# Editing a minibinder against a Steroidobacteraceae hotdog domain

The starting design was a 75-residue minibinder that laid one strand and one helix against a hotdog domain-containing protein from Steroidobacteraceae. All structures and binding effects described here, however believable, were computed and not measured.

Target sequence: MSGSLEGVIRVRMSTADGHYAGGLVDGARIVQLFGDAVTELLIRHDGDEGLSRVMNAEFLAPVRSGDFLEIRAKVVAVGKSSRTIECTAHKIIELVDPNDSAANVLPEPLLVAKLTDVAVVPLDKQRNVK

Starting binder: RRRRFQYLYFNLKFSDKFSKEQVEQTVYSAMKLLFQLALKFLARYDDDDDDDDDVFTVTVRFKYGDDVKTFTLQL

Predicted structure:
Amino acid sequence: MSGSLEGVIRVRMSTADGHYAGGLVDGARIVQLFGDAVTELLIRHDGDEGLSRVMNAEFLAPVRSGDFLEIRAKVVAVGKSSRTIECTAHKIIELVDPNDSAANVLPEPLLVAKLTDVAVVPLDKQRNVK
Amino acid sequence: RRRRFQYLYFNLKFSDKFSKEQVEQTVYSAMKLLFQLALKFLARYDDDDDDDDDVFTVTVRFKYGDDVKTFTLQL
């Protein structure tokens, strides 16, 4: 079991995710994806979903329906009951035109958001004690 | 006996590539997510502690350009 765990979610932003003019995706949807990635790492590390305590999010670029995002998370610090996870969201694919099916794989993934989560797993919930 | 202070803190920052409307909607939606997280946290905190004066504080802070706003709620 490594001391540093990483996770990846790759997801397409559906039409249901695009609630604004131009098919814009609410930043809260990206926060949900970060939360899913964090929760997976807490489960893998501790056997428990954990609870977020402090979240610092930065939204850098808009996201639209049809975009593919790659959500990456990594455990960067482990305290007694705290876990610090760093997350990024990159756009890796986008539509050429929102009214057309043509799409581009971006030559360089675009960082669209990032988040740091300081989560807690109470001592009595830690099931993977080493 | 002392009051125990429990908290959730969510800090949001937006680049200038977002409209005010996008920021406001994201903050609104994030506040809803934060309430669900707080309810989950309260459910997991052992209620058979006999400390009736626990305080759970939820804080959302966001920054957009030069505007900084903070919302705090006790549960």

The binder's first strand and following loop paired with the target strand from Arg53 to Phe59, through backbone hydrogen bonds from Tyr9, Asn11, Lys13 and Ser15. Binder Leu12, Phe14 and Phe18 gathered around target Phe59. Along the binder's helix, Thr26 and Ser29 hydrogen-bonded to target Asp26, Leu33 rested against a target helix, and Lys40 and Arg44 formed salt bridges with target Glu49.

Each round applied edits to the baseline, the best design so far, which at first was this one.

## Round 1: N11Y/T26V

N11Y/T26V was predicted to impair binding severely. On the binder's strand, Tyr11 kept the backbone pairing but lost asparagine's hydrogen bond to target Asn56. On its helix, Val26 still touched target Gly27 and Phe59 but, lacking threonine's hydroxyl, no longer bonded to Asp26 or the Gly27 backbone. Either loss could have been costly.

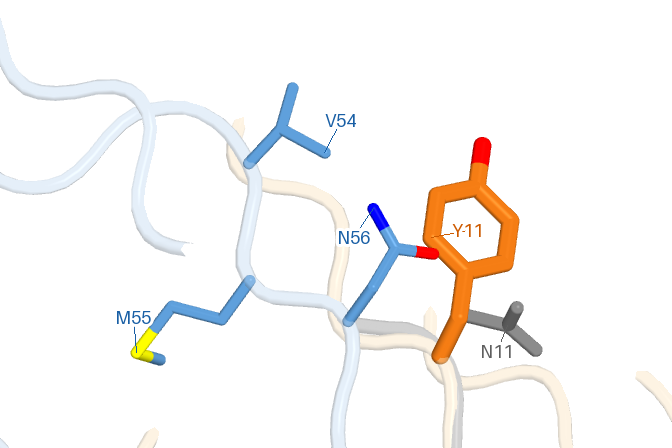
N11Y near target Val54, Met55 and Asn56, with the old side chain in gray, the new in orange and target residues in blue. These views use one predicted model apiece and draw its polar contacts as dashes; only those that persist from model to model count as bonds in the text.

## Round 2: F14M/S15Y

F14M/S15Y gave a far poorer predicted binder. Met14 still met target Phe59, though without an aromatic ring. In the adjoining loop, Tyr15 lost serine's hydrogen bond to the backbone of target Leu60, probably because its hydroxyl sits much farther out. Binder Thr26 also lost its bond to target Gly27.

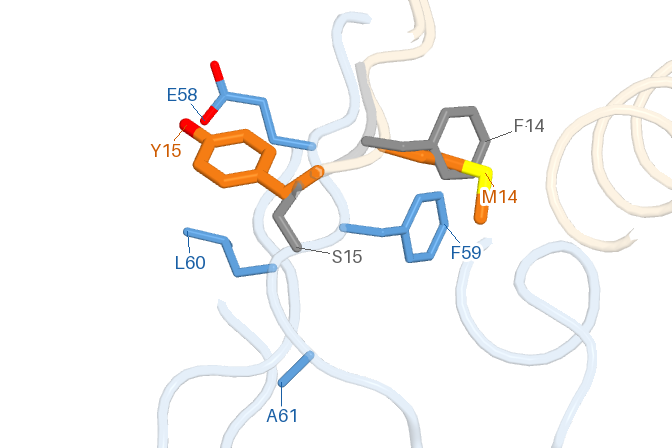
F14M/S15Y beside target Glu58, Phe59, Leu60 and Ala61.

## Round 3: K13I/K17F

With K13I/K17F, predicted affinity was much lower. Ile13 preserved the strand pairing and the contact with target Glu58, while Phe17 settled against target Pro62, which the loop lysine had only grazed. These local contacts did not explain the drop, but farther off, binder Arg44 lost its bonds to target Glu49 and Gly50, and binder Gln22 left target Leu24.

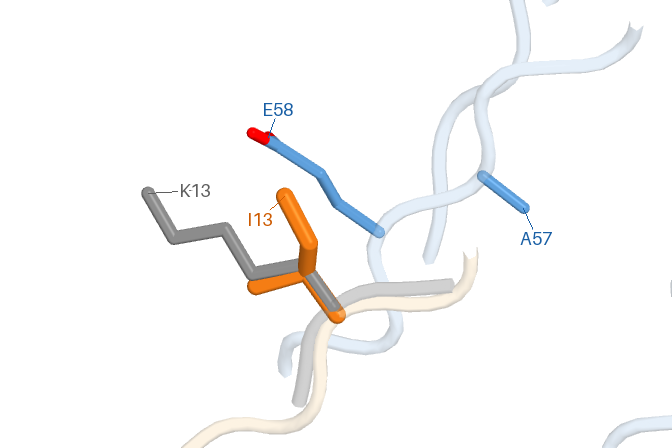
K13I alongside target Ala57 and Glu58.

## Round 4: T26V/F41R

T26V/F41R was predicted to impair binding greatly. Val26 again gave up threonine's hydrogen bonds. Farther along the helix, Phe41 had leaned on target Leu51 and Arg53; Arg41 kept the Leu51 contact but brought a positive charge near Arg53. Repulsion may have added to the cost of the missing hydroxyl.

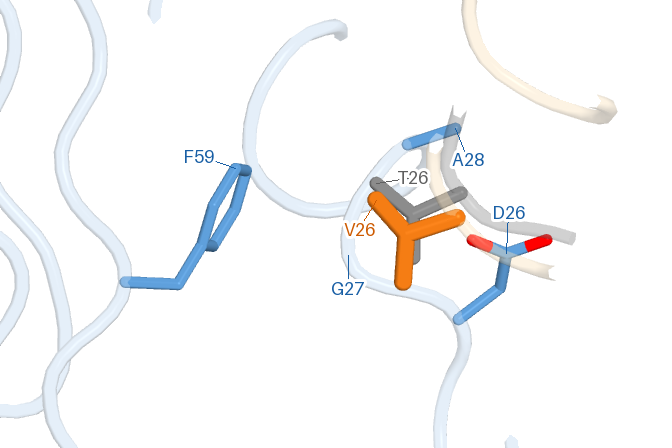
T26V with target Asp26, Gly27, Ala28 and Phe59.

## Round 5: S15L/T26S

S15L/T26S made a much poorer predicted binder. The complex could not be modelled reliably, so the new contacts were unknown. Leucine cannot supply Ser15's side-chain bond to target Leu60, and serine at binder position 26 keeps threonine's hydroxyl but lacks its methyl group. Either might have mattered.

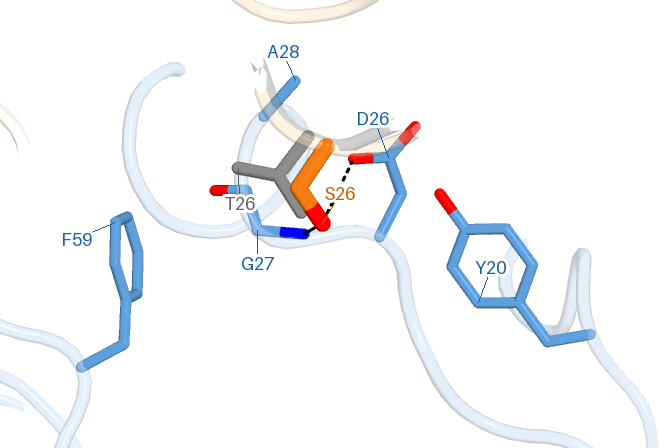
T26S near target Tyr20, Asp26, Gly27 and Phe59.

## Round 6: F10Y/K13L

F10Y/K13L left predicted affinity about the same, and the baseline stood. Tyr10 stayed against target Met55 and exchanged phenylalanine's contacts with Val31 and Ala57 for a hydrogen bond to the Ser52 backbone. Leu13 kept lysine's backbone pairing and its contact with target Glu58, suggesting that a positive charge was dispensable there.

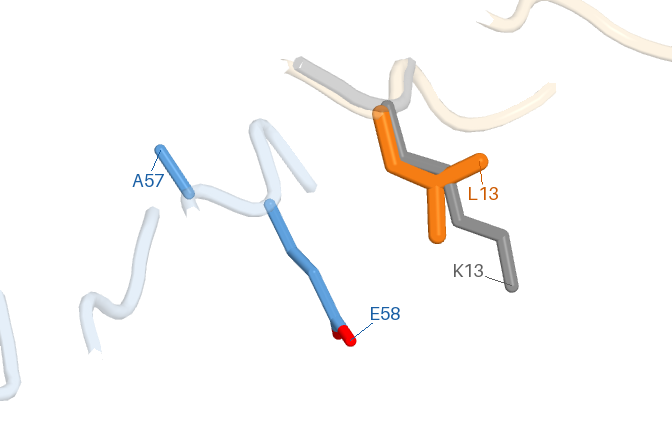
K13L next to target Ala57 and Glu58.

## Round 7: R1G/S29D

R1G/S29D was predicted to improve binding and became the baseline. The binder's first residue made no lasting target contact in either form. On the helix, Asp29 touched target Asp26 but replaced serine's hydrogen bond with a close approach of like charges. That would normally be unfavorable, so the contacts left the gain unexplained.

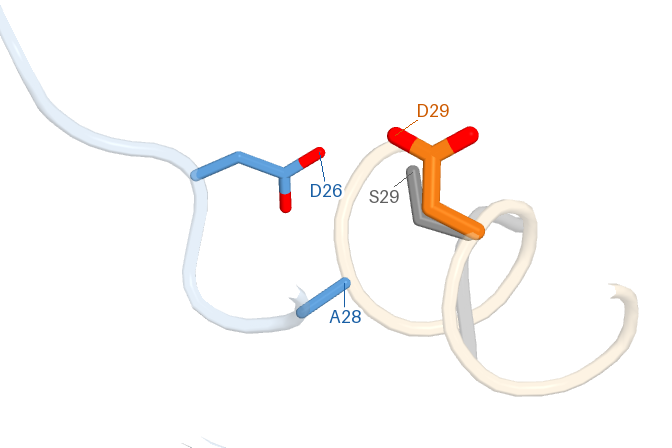
S29D facing target Asp26 and Ala28.

## Round 8: L8Y/N11M

Predicted affinity was lower with L8Y/N11M. On the strand, Tyr8 kept leucine's contact with target Arg53 but not with Ser52, and neighboring binder residues Tyr7 and Phe10 lost contacts too. Met11, like tyrosine before it, touched target Asn56 without hydrogen-bonding to it, hinting that the asparagine amide was useful.

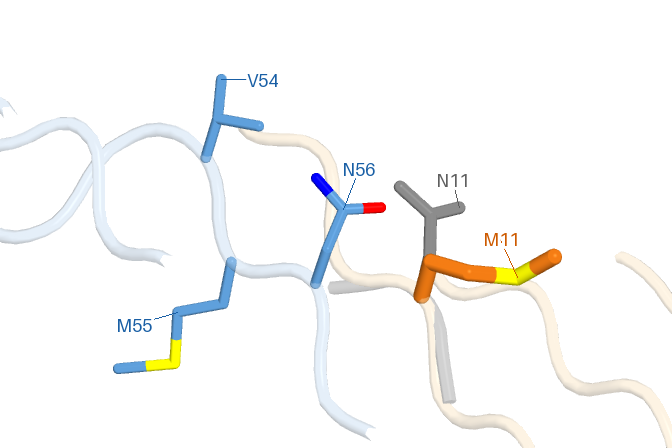
N11M across from target Val54, Met55 and Asn56.

## Round 9: D29V/K40R

D29V/K40R produced a far poorer predicted binder. Val29 removed the like-charge pairing and touched target Asp26 and Ala28, but set a nonpolar group beside a carboxylate. Arg40, also on the helix, did not maintain lysine's salt bridge to target Glu49. Binder Phe10 and Leu33 lost hydrophobic contacts as well, so several causes were possible.

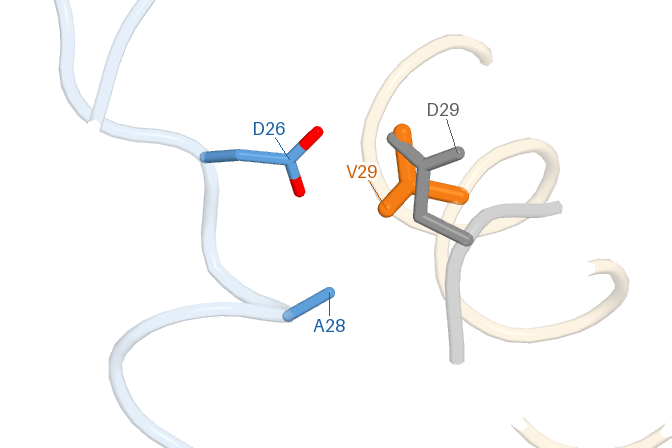
D29V beside target Asp26 and Ala28.

## Round 10: F10L/F41Y

F10L/F41Y had higher predicted affinity and was carried forward. The smaller Leu10 retained target Met55 while giving up Val31, Ala57 and Leu115. Tyr41 kept its ring against target Leu51 and added a hydrogen bond to the Ser52 backbone. Binder Phe5 and Leu34 also reached target Arg53 and Met55, respectively. The new bond plausibly helped, though neither edit was tested alone.

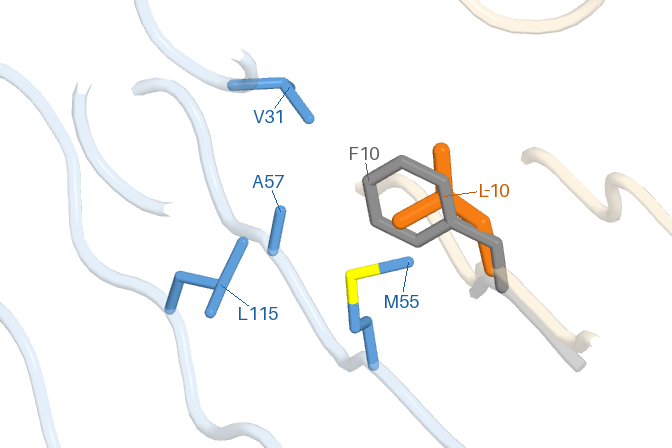
F10L among target Val31, Met55, Ala57 and Leu115.

## Round 11: L12Y/Y41T

L12Y/Y41T was predicted to impair binding sharply. Tyr12 pressed against target Ala57 and Phe59, which leucine had only brushed. Thr41 still touched target Leu51 but lost the bond to Ser52, presumably being too short, and binder Tyr45 slipped off Leu51. New helix contacts with target Ala28 and Val31 evidently did not compensate.

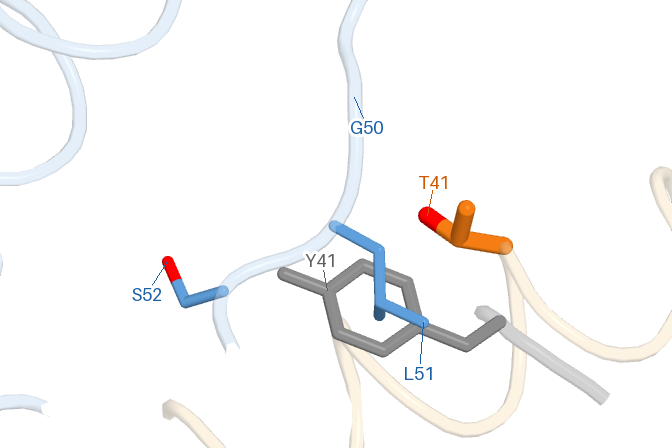
Y41T near target Gly50, Leu51 and Ser52.

## Round 12: N11L/S15Y

For N11L/S15Y, predicted affinity was far lower. Both positions kept their backbone pairing, but Leu11 lost the hydrogen bond to target Asn56, and Tyr15 traded the bond to the Leu60 backbone for one to Glu58. Together with earlier rounds, this suggested that small polar side chains suited these binder positions.

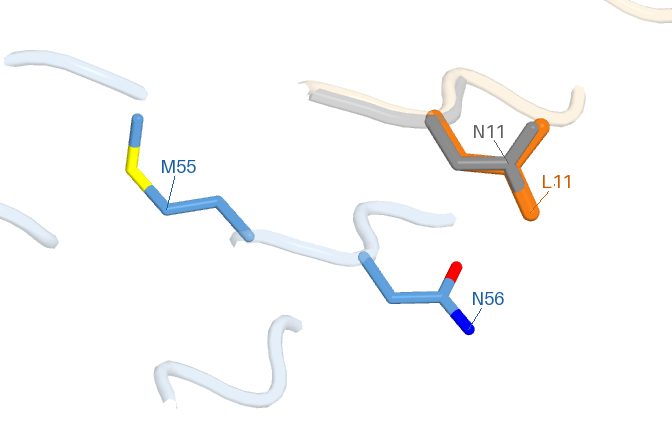
N11L opposite target Met55 and Asn56.

## Round 13: L8Y/R44E

L8Y/R44E yielded a much poorer predicted binder. Tyr8 touched target Leu51 in place of Ser52 and Arg53. On the helix, Glu44 lost arginine's salt bridge to target Glu49, as expected from reversing the charge. The disturbance spread: binder Phe5 and Tyr7 left target Arg53, and Tyr41 lost its bond to Ser52.

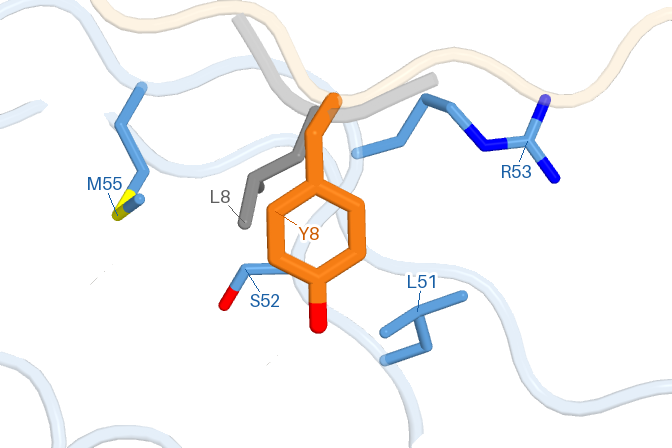
L8Y by target Leu51, Ser52, Arg53 and Met55.

## Round 14: L12I/L37W

L12I/L37W was predicted to improve binding, making it the new baseline. Ile12 made firmer contact with target Phe59 than leucine had. On the helix, Leu37 had not engaged the target, whereas Trp37 reached Gly35 and Met55. Glycine's lack of a side chain probably left room for the large indole, although the two edits' contributions could not be separated.

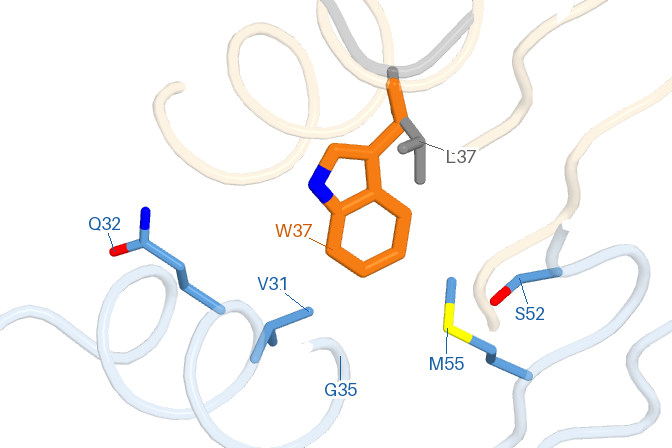
L37W with target Val31, Gln32, Gly35 and Met55.

## Round 15: R4K/V68T

R4K/V68T made essentially no difference to predicted affinity and was not kept. Neither position, one in the binder's opening loop and the other in its third strand, held on to the target before or after, which fit the neutral result.

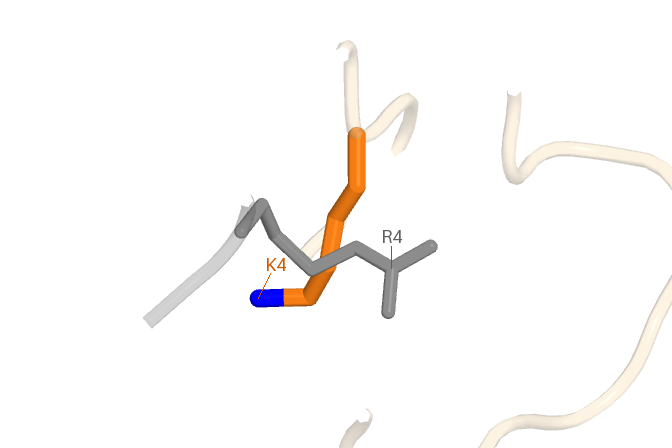
R4K, with the old binder laid onto the new pose and no target residue close enough to draw.

## Round 16: K40R/R61T

K40R/R61T was about as good a predicted binder as the baseline, which stayed. Binder Lys40 no longer bridged to target Glu49 by this stage, so arginine had no contact to disrupt, and it added none. Position 61, on the binder's second strand, likewise remained clear of the target.

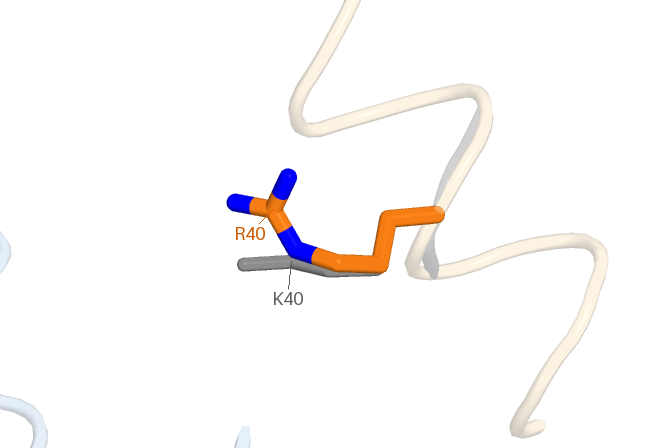
K40R, with no target residue near enough to show.

## Round 17: F56Y/G65K

Predicted affinity hardly moved with F56Y/G65K, and the baseline was retained. On the binder's second strand, Tyr56 gained a hydrogen bond to target Arg53, while Tyr9 lost contact with target Val54. Loop position 65 remained uninvolved. An added hydrogen bond thus did not guarantee a gain.

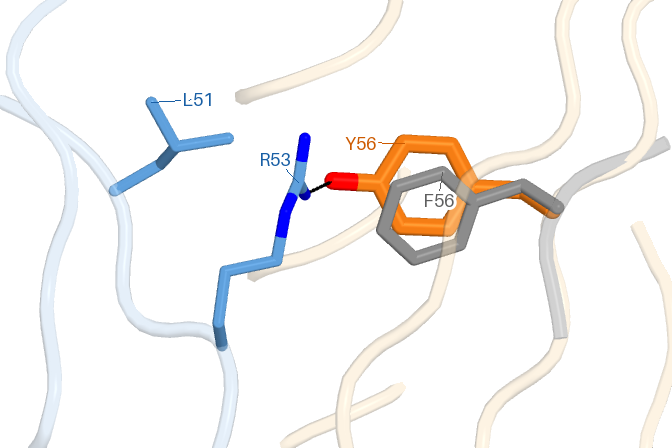
F56Y near target Leu51 and Arg53.

## Round 18: Q6I/L8I

Q6I/L8I was predicted to impair binding. Ile6, in the opening loop, only skimmed target Arg53. Ile8 touched target Leu51 instead of Ser52 and Arg53, and binder Tyr45 lost its hold on target Asp48 and Gly50. As with tyrosine, a different shape at position 8 may have unsettled this end of the interface.

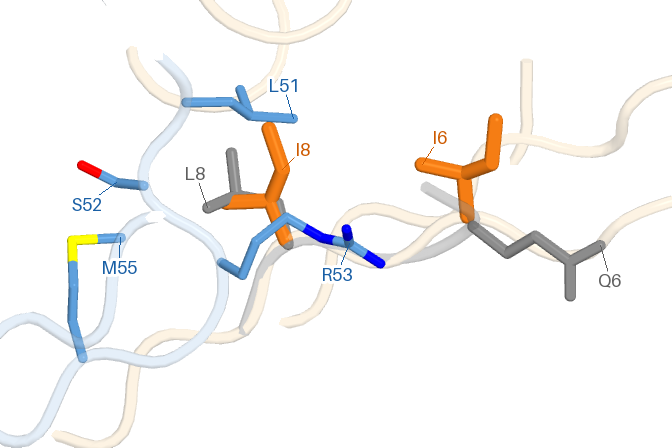
Q6I/L8I beside target Leu51, Ser52, Arg53 and Met55.

## The resulting design

The best design came from round 14 and carried R1G/F10L/L12I/S29D/L37W/F41Y. It was a far better predicted binder than the start, with a confidently modelled interface.

Final binder: GRRRFQYLYLNIKFSDKFSKEQVEQTVYDAMKLLFQWALKYLARYDDDDDDDDDVFTVTVRFKYGDDVKTFTLQL

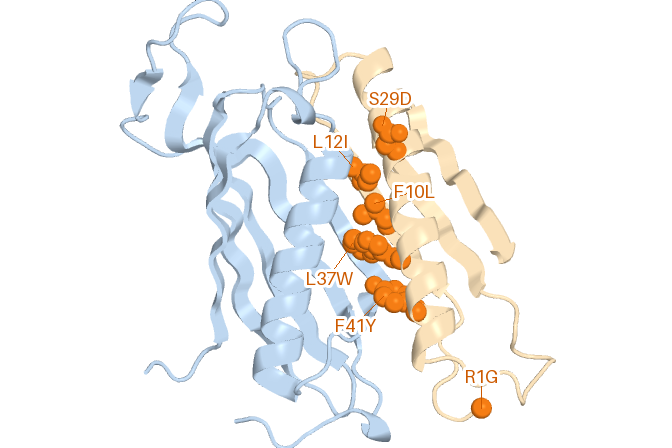
The final complex, with the target in pale blue, the binder in pale orange and side chains that differ from the start as orange spheres.

## What the predictions favor

Because edits came in pairs, preferences at single positions were inferences. The predictions favored a binder strand paired with target Arg53 to Phe59, with small polar side chains at Asn11 and Ser15 bonding to target Asn56 and the Leu60 backbone. Hydrophobic residues supplied the packing: binder Leu8 against target Ser52 and Arg53, Leu10 against Met55, and Ile12, Phe14 and Phe18 around Phe59.

On the binder's helix, they favored Thr26 bonding to target Gly27, a bulky Trp37 over Gly35 and Met55, Tyr41 covering Leu51 while bonding to Ser52, and a positive Arg44 opposite Glu49. Binder Asp29 ended up hydrogen-bonded to target Tyr20, despite its like-charged neighbor Asp26, and binder Tyr45 covered target Asp48, Gly50 and Leu51.

The changes to avoid, each seen only in poorer predicted binders, were larger or nonpolar residues at binder positions 11 and 15, valine or serine at 26, valine at 29, tyrosine or isoleucine at 8, arginine or threonine at 41, and an acid at 44.